# Editing a nanobody against a Lachnospiraceae acylphosphatase

Target acylphosphatase: MGYVRKKVLFYGYVQGVGFRYFAKMNAQRFNVTGFVENLYDGSVHMEVEGKDYVVDAYLKTLQKGNRYIDVQRMDIKDIPLKGDKSFKVRDYF

Starting nanobody, numbered sequentially like the target: QVQLQESGGGLVQAGGSLRLSCAASGSSSSIDLAGWYRQAPGKQREFVAISVDDSSVYAGSVKGRFTISRDNAKNTVYLQMNSLEPEDTAVYYCNVLIGKEYYWGQGTQVTVSA

The predicted pose of the binder on its target:
Amino acid sequence: MGYVRKKVLFYGYVQGVGFRYFAKMNAQRFNVTGFVENLYDGSVHMEVEGKDYVVDAYLKTLQKGNRYIDVQRMDIKDIPLKGDKSFKVRDYF
Amino acid sequence: QVQLQESGGGLVQAGGSLRLSCAASGSSSSIDLAGWYRQAPGKQREFVAISVDDSSVYAGSVKGRFTISRDNAKNTVYLQMNSLEPEDTAVYYCNVLIGKEYYWGQGTQVTVSA
């Protein structure tokens, strides 16, 4: 069993469509930690930490999206653990 | 109008098995993503198993004991639960993605006695 932290960039219809809320609600259900924030270029940046198989399931769920959210690409990179205690939405501007 | 019918829950002794079913009706679209979640008293709802594309992913506490499967011809999702432990006691909910909409089952109680 391994803990991982992943840096993820989401592209597609991912800003202004409730994606950060969708990510936070699912993070609570999967019990993963980290943060999510909008970037200037229209993409969404996330760092997510948890058990490797749980993080994988979490990201697959986000990739499916919903009626409003259309994730067209995810760029995923392993990064060092940081030990977050919660999952937060950042960058409200 | 999509409706989900869950069945298969109940009371079982530790070491036993149950098979949960979740049948979707009221849509011509097939299930795109399926999952099972559970909520024990005083806890938040947590994922148990997810079937997406050709992958199945499990919570660590159930891996090797539970198997999610689908029958797309019947629009039905199953959770085979083997080697049940008292810690598996919870209300189990199916969750499916059909036509870009998520639907939740009403929940079925699973109780595992020592």
């Amino acid at each position: 069993m391994g803990y991982v932290r992943k840096k993820v960039l989401f592209y597609g219809y991912v800003q202004g469509v409730g994606f950060r809320y969708f990510a936070k609600m699912n993070a609570q259900r999967f019990n993963v930690t980290g943060f999510v924030e909008n970037l200037y270029d229209g993409s969404v940046h996330m760092e997510v930490e948890g058990k490797d198989y749980v993080v994988d399931a979490y990201l697959k769920t986000l990739q499916k999206g919903n009626r409003y959210i259309d994730v067209q690409r995810m760029d995923i990179k392993d990064i060092p653990l940081k030990g977050d205690k919660s999952f937060k939405v950042r960058d409200y501007f | 109008q999509v409706q989900l019918q869950e069945s298969g829950g109940g009371l079982v002794q530790a070491g036993g098995s149950l098979r949960l079913s979740c049948a979707a009706s009221g849509s011509s679209s097939s299930i795109d993503l399926a999952g099972w979640y559970r909520q024990a008293p005083g806890k938040q709802r947590e994922f148990v198993a997810i079937s997406v594309d050709d992958s199945s992913v499990y919570a660590g506490s159930v891996k090797g004991r539970f198997t999610i499967s689908r029958d797309n011809a019947k629009n039905t999702v199953y959770l085979q639960m083997n080697s049940l432990e008292p810690e598996d006691t919870a209300v189990y909910y199916c969750n499916v993605l059909i036509g870009k909409e998520y639907y939740w089952g009403q929940g079925t109680q699973v109780t595992v006695s020592a």

All structures and binding effects here are computed predictions, not measurements.

## Step 1: L to I at position 33, S to R at position 55

Binder L33, in CDR1, rests on target T61 and K64, while binder S55, in CDR2, hydrogen-bonds to target K60. These edits are predicted to leave the nanobody binding less tightly than its parent, the best design so far, and they are dropped.

The binder shifts, bringing its I33 to target F30 and its R55 to target M1 and Y53, and its D53 loses a salt bridge to target K64. Repulsion between arginine and target K60 may contribute.

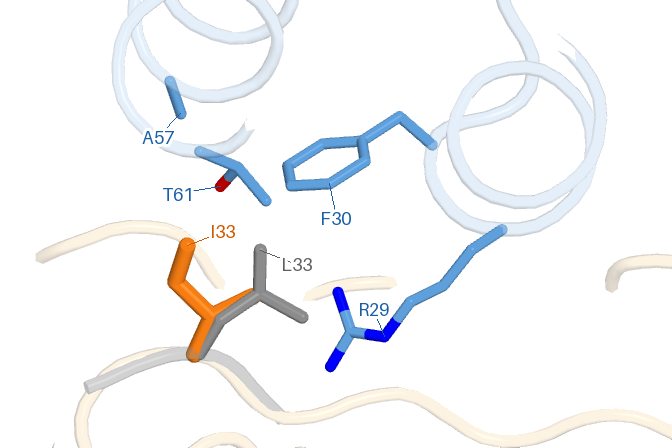
L (gray) to I (orange) at position 33 near target F30 and T61 (blue), with the parent overlaid on the new pose. The close-ups each come from a single predicted structure, whose polar contacts are dashed; the discussion ignores those that don't recur across predictions.

## Step 2: S to E at position 55, K to Y at position 100

Binder S55 bonds to target K60. In CDR3, binder K100 touches target N66 and hydrogen-bonds to the backbone of K64 and R67. The edits leave the predicted hold about as it was, so the parent stays.

Binder E55 forms a salt bridge with target K60 but approaches the like-charged D56, effects that may cancel. Binder Y100 lies against target R67 and keeps their backbone bond, which needs no particular side chain.

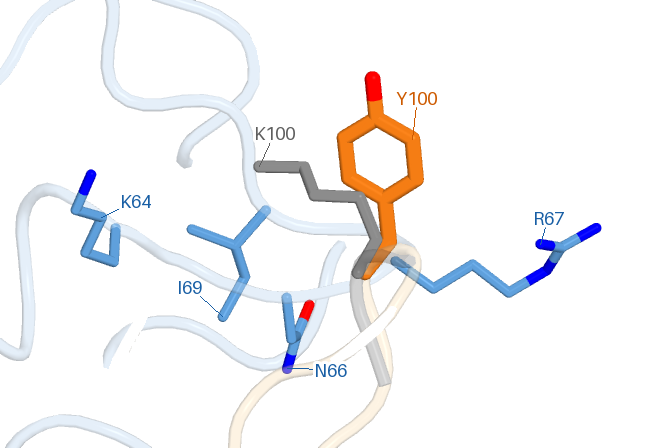
K to Y at position 100, with target K64, N66 and R67.

## Step 3: S to K at position 55, Y to F at position 102

Binder S55 bonds to target K60; binder Y102, in CDR3, touches target F22 and N66 and bonds to the G65 backbone. This variant sharply reduces predicted binding and is dropped.

No reliable pose emerges. Added positive charge near target K60 and the missing tyrosine hydroxyl are both plausible causes.

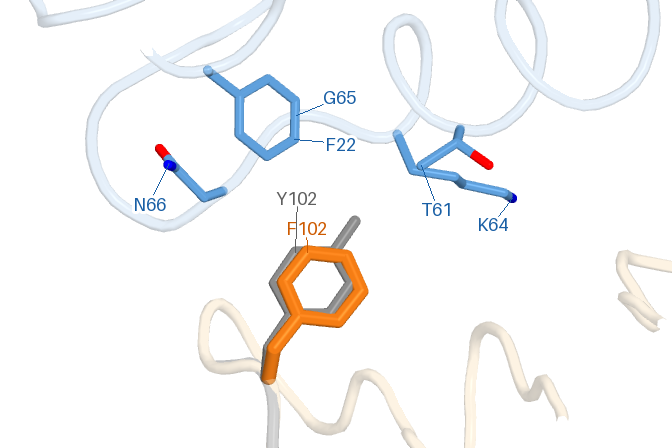
Y to F at position 102, overlaid on the parent's pose near target F22, G65 and N66.

## Step 4: K to D at position 100, E to Q at position 101

Binder K100 bonds to the target backbone, and neighboring E101 forms a salt bridge with target R67. The edited nanobody is expected to bind less tightly, and the parent remains.

Its placement is uncertain, but neutral glutamine cannot keep the salt bridge, and aspartate cannot donate lysine's hydrogen bond. Either loss could matter.

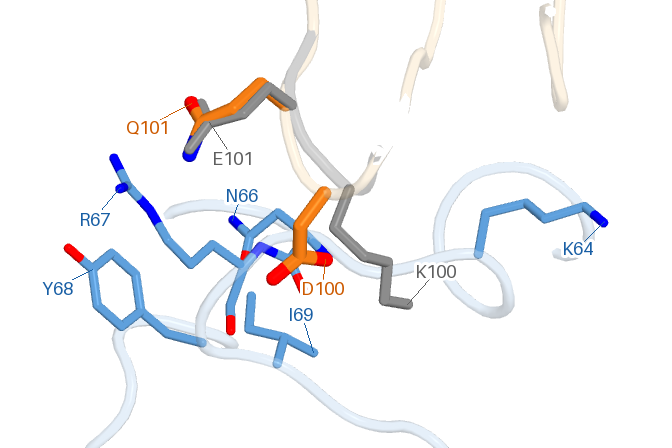
K to D at position 100 and E to Q at position 101, overlaid on the parent's pose near target K64 and R67.

## Step 5: I to P at position 50, Y to L at position 58

In CDR2, binder I50 sits against target F30, and binder Y58 grazes target Y53. The edits leave the modelled hold much looser and are discarded.

The complex is poorly defined. Proline lacks a backbone NH and may distort the strand facing target F30, though its effect is not isolated.

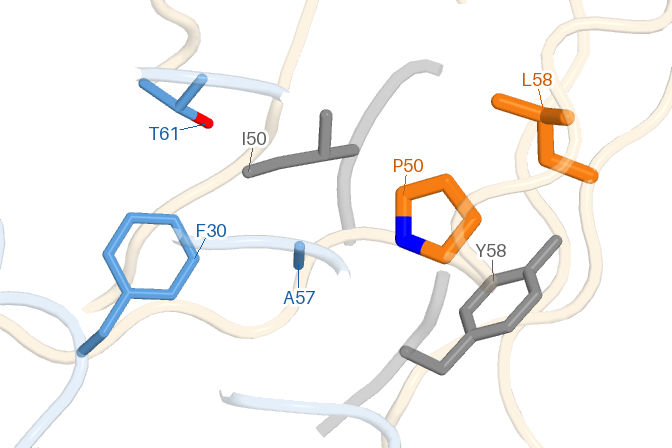
I to P at position 50 and Y to L at position 58, overlaid on the parent's pose with target F30 and A57.

## Step 6: V to P at position 52, D to T at position 53

In CDR2, binder V52 leans on target K60 and K64, and binder D53 pairs with the latter's charge. Predicted binding falls steeply, so the parent stays.

New contacts cannot be assigned. Proline may bend the loop, while threonine removes a charge suited to these lysines.

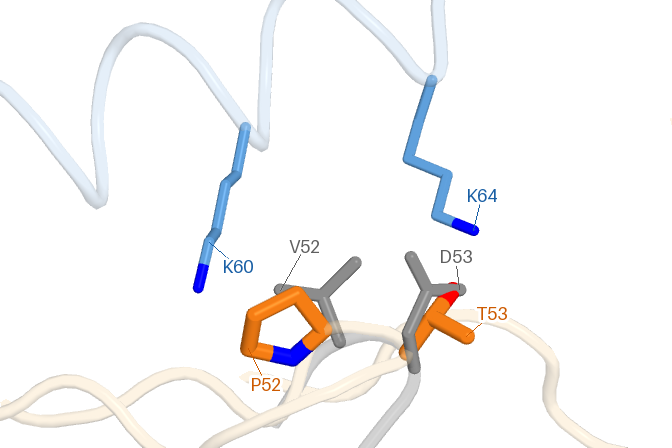
V to P at position 52 and D to T at position 53, overlaid on the parent's pose near target K60 and K64.

## Step 7: E to K at position 101, Y to F at position 102

Binder E101 pairs with target R67, and binder Y102 contacts target F22, G65 and N66. This variant is predicted to bind less tightly and is not kept.

Its pose is unresolved, but lysine could repel target R67, and phenylalanine has no hydroxyl to offer the target backbone.

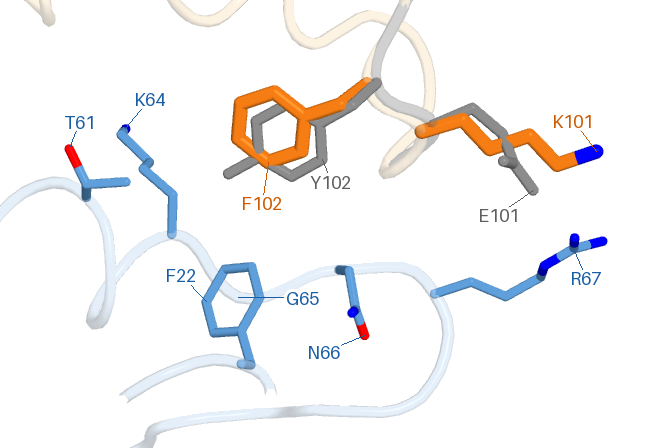
E to K at position 101 and Y to F at position 102, overlaid on the parent's pose near target F22 and R67.

## Step 8: D to I at position 53, K to F at position 100

Binder D53 engages the charge of target K64, and binder K100 its backbone. The edits leave the computed hold far looser and are dropped.

No dependable pose is found. Two nonpolar replacements presumably remove both polar links to target K64 at once.

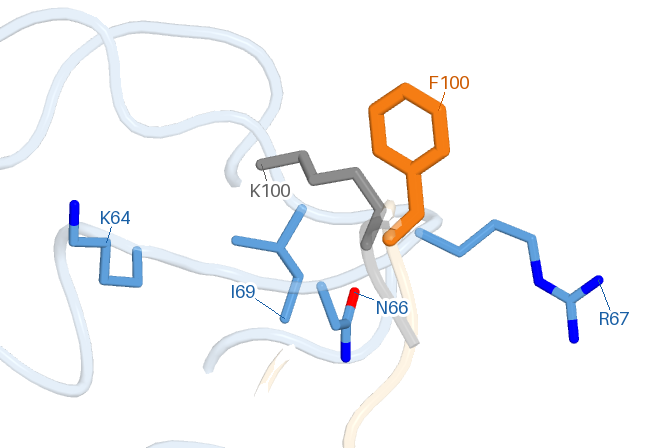
K to F at position 100, overlaid on the parent's pose near target K64, N66 and R67.

## Step 9: S to A at position 55, L to F at position 97

Binder S55 bonds to target K60, and binder L97, in CDR3, rests on target K64. The variant reduces predicted binding, leaving the parent in place.

The geometry is uncertain. Alanine gives up a hydrogen bond, and phenylalanine may crowd target K64.

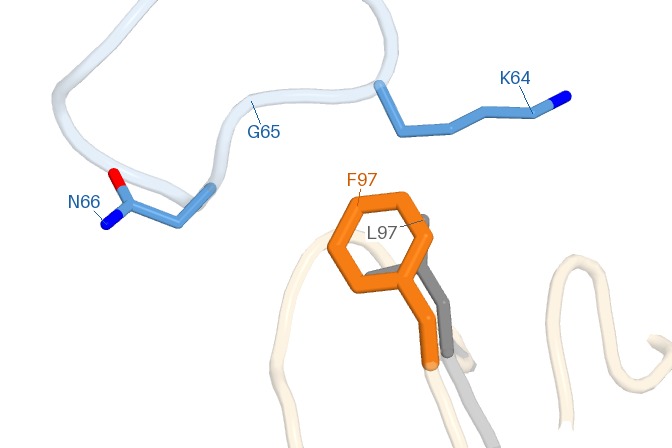
L to F at position 97, with target K64, G65 and N66.

## Step 10: L to I at position 33, S to T at position 56

Binder L33 touches target T61 and K64; binder S56, in CDR2, has no lasting partner. The edited nanobody is predicted to bind far more tightly and becomes the parent.

Binder I33 keeps both partners, and binder T56 just brushes target Y53. Target A57 exchanges binder V57 for S55, and binder K100 gains a bond to the target I69 backbone. The beta-branched side chains may steady the binding surface, but neither edit can be credited alone.

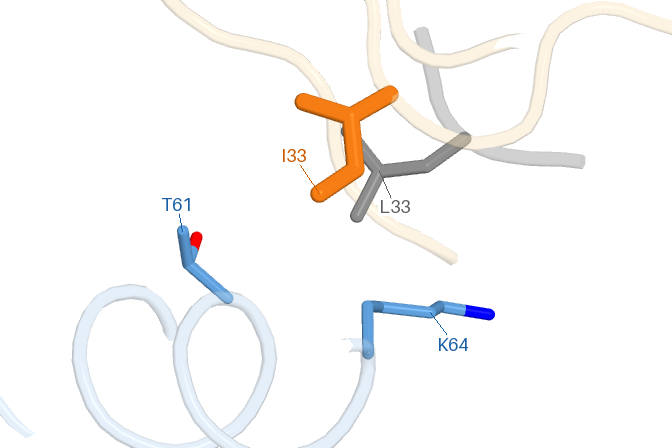
L to I at position 33, with target T61 and K64.

## Step 11: I to S at position 50, V to S at position 57

In the new parent, I50 and V57 of CDR2 both touch target F30, with the valine also reaching target V54. The edits leave the predicted hold much looser and are discarded.

There is no clear pose. Small polar serines probably cover this hydrophobic patch poorly.

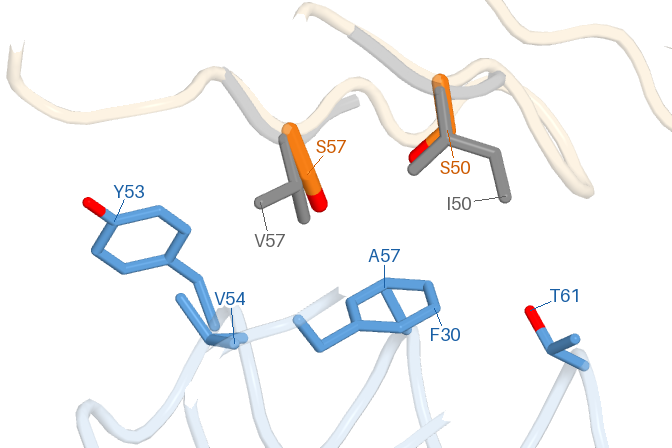
I to S at position 50 and V to S at position 57, overlaid on the parent's pose near target F30 and V54.

## Step 12: I to K at position 50, S to E at position 55

Binder I50 touches target F30; binder S55 now bonds to target D56 and K60 and rests on A57. This variant greatly reduces computed binding and is dropped.

Its contacts are unresolved. Since glutamate was tolerated in step 2, a charged lysine against target F30 is the likelier cause.

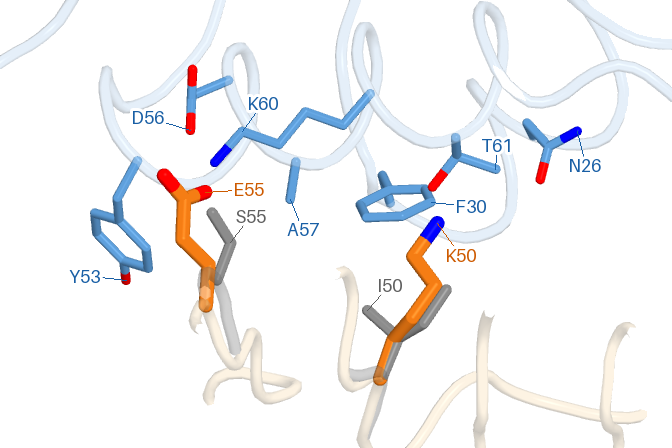
I to K at position 50 and S to E at position 55, overlaid on the parent's pose near target F30, D56 and K60.

## Step 13: I to V at position 33, S to T at position 55

Binder I33 spans target T61 and K64, and binder S55 contacts target D56, A57 and K60. The edits are expected to weaken binding, so the parent stays.

Threonine keeps serine's partners, but the shorter valine misses target T61. Binder V57 and K100 lose target F30 and I69, respectively. These losses may outweigh a salt bridge gained between binder D32 and target K64.

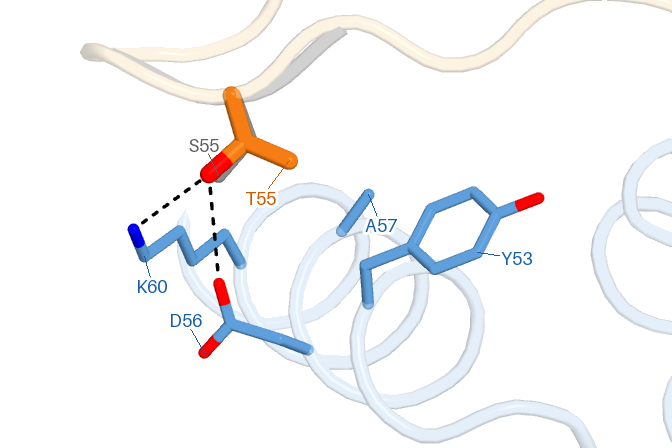
S to T at position 55, with target D56, A57 and K60.

## Step 14: V to T at position 52, S to T at position 55

Binder V52 nestles among target A57, K60 and K64, while binder S55 bonds to target D56 and K60. The modelled hold becomes far looser, and neither edit is kept.

No pose is trustworthy. The milder loss in step 13, which shares the second edit, suggests that position 52 needs a nonpolar group against the lysines' hydrocarbon stems.

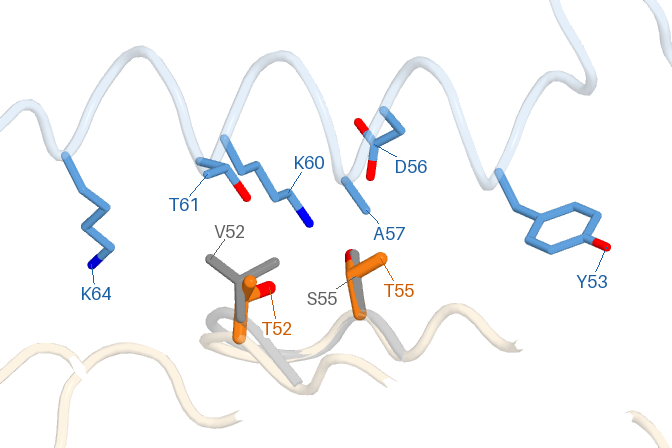
V to T at position 52 and S to T at position 55, overlaid on the parent's pose near target A57, K60 and K64.

## Step 15: S to F at position 29, D to G at position 54

Binder S29, in CDR1, has no stable contact; binder D54, in CDR2, forms a salt bridge with target K60. The variant lowers predicted binding and is set aside.

Neither new residue engages the target. Binder D32 and D53 gain links to the target lysines, but binder S55 and K100 lose target A57 and I69. The missing charge or a floppier loop may be responsible.

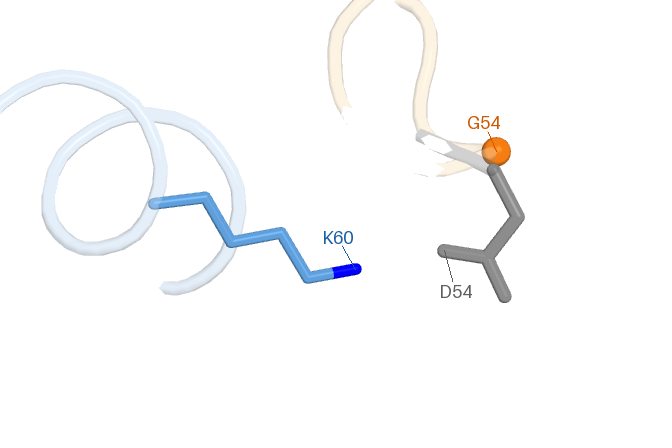
D to G at position 54, with target K60.

## Step 16: S to K at position 55, V to I at position 57

Binder S55 bonds to target D56 and K60, and binder V57 covers target F30 and V54. The variant is expected to bind much less tightly and is dropped.

Its placement is unclear. Lysine may again repel target K60, although isoleucine's extra bulk could contribute.

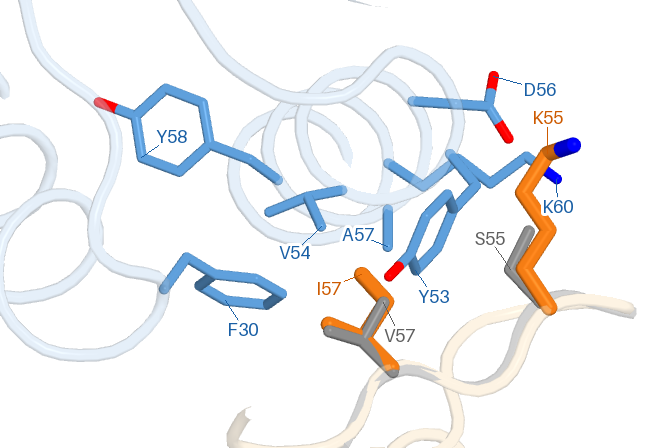
S to K at position 55 and V to I at position 57, overlaid on the parent's pose near target F30, V54 and K60.

## Step 17: S to Y at position 55, G to A at position 99

Binder S55 contacts target D56, A57 and K60; binder G99, in CDR3, has no regular partner. The edits leave the predicted hold tighter, and this variant becomes the parent.

Binder Y55 lies across target Y53, D56 and A57. Hydrogen bonds form from binder framework Y37 to target R29 and from the binder T56 backbone to target Y53. Binder D54, V57 and K63 lose links to target K60, V54 and Y53, respectively. Broader packing may compensate, though alanine could also help without contact by stiffening CDR3.

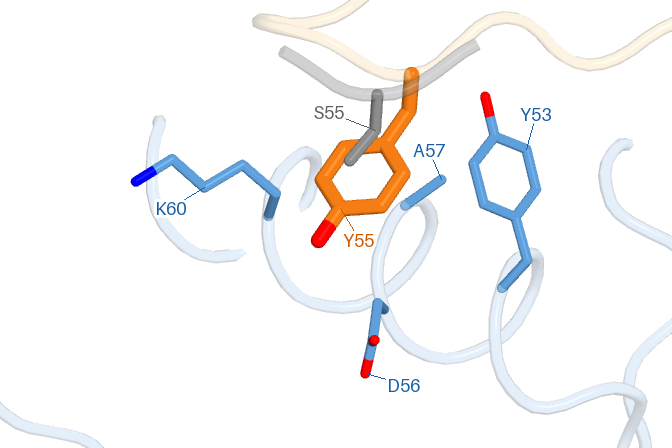
S to Y at position 55, with target Y53, D56 and A57.

## Step 18: I to L at position 50, Y to Q at position 55

Binder I50 touches target F30, and binder Y55 covers target Y53, D56 and A57. This variant strongly reduces computed binding, so the parent stays.

Binder L50 meets target A57 instead, and binder Q55 bonds to target K60. Binder F47 moves from target R29 to F30, and binder Y37 loses its bond to target R29. Lost aromatic packing and altered branching may both cost predicted affinity.

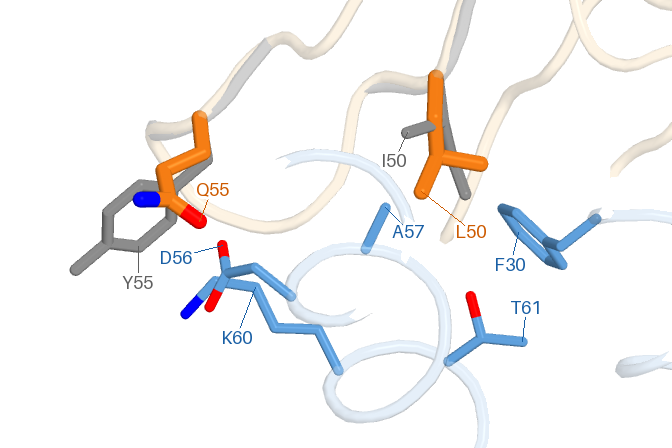
I to L at position 50 and Y to Q at position 55 near target F30, A57 and K60, with the parent overlaid on the new pose.

## Step 19: I to Q at position 33, Y to W at position 55

Binder I33 rests on target T61 and K64, and binder Y55 on target Y53, D56 and A57. These edits are predicted to leave binding far weaker, and they are dropped.

No convincing pose appears. Glutamine may be too polar for its site, or tryptophan too large.

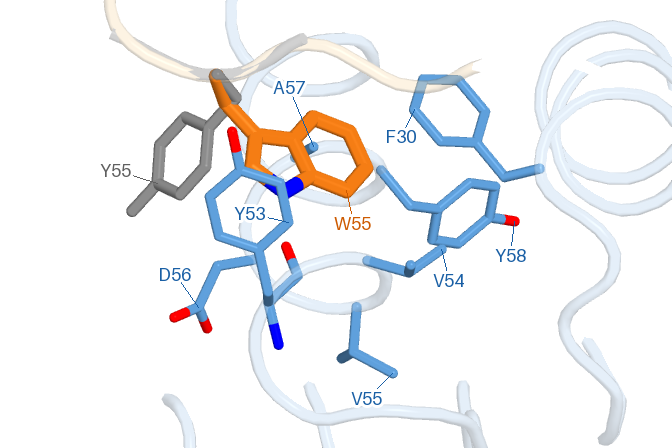
Y to W at position 55, overlaid on the parent's pose near target Y53, D56 and A57.

## The resulting design and what the target favors

The best design comes from step 17 and is predicted to bind far better than the start, with a confidently modelled interface. It carries L to I at position 33, S to Y at position 55, S to T at position 56 and G to A at position 99.

Final sequence: QVQLQESGGGLVQAGGSLRLSCAASGSSSSIDIAGWYRQAPGKQREFVAISVDDYTVYAGSVKGRFTISRDNAKNTVYLQMNSLEPEDTAVYYCNVLIAKEYYWGQGTQVTVSA

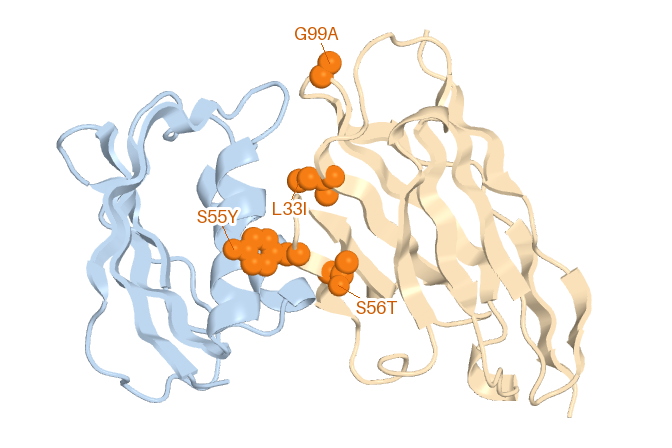
The final complex, with the target pale blue, the binder pale orange and side chains differing from the start as orange spheres.

Because the edits come in pairs, preferences at single positions are inferences. The predictions favor branched nonpolar binder residues against the target helices: I33 on target T61 and K64, I50 and V57 on target F30, and V52 among target A57, K60 and K64. They also favor binder Y55, alongside T56 and A99, with framework Y37 and F47 meeting target R29.

Acidic binder D53 suits target K60 and K64, as binder E101 suits target R67. Binder L97 covers target K64, and binder Y102 covers target F22 and N66. Binder K100 bonds along the target loop's backbone, although tyrosine appears tolerable there.

The predictions argue against proline or polar residues at the binder's hydrophobic contacts, positive charge at position 55, and removal of the acids that face the target's basic side chains.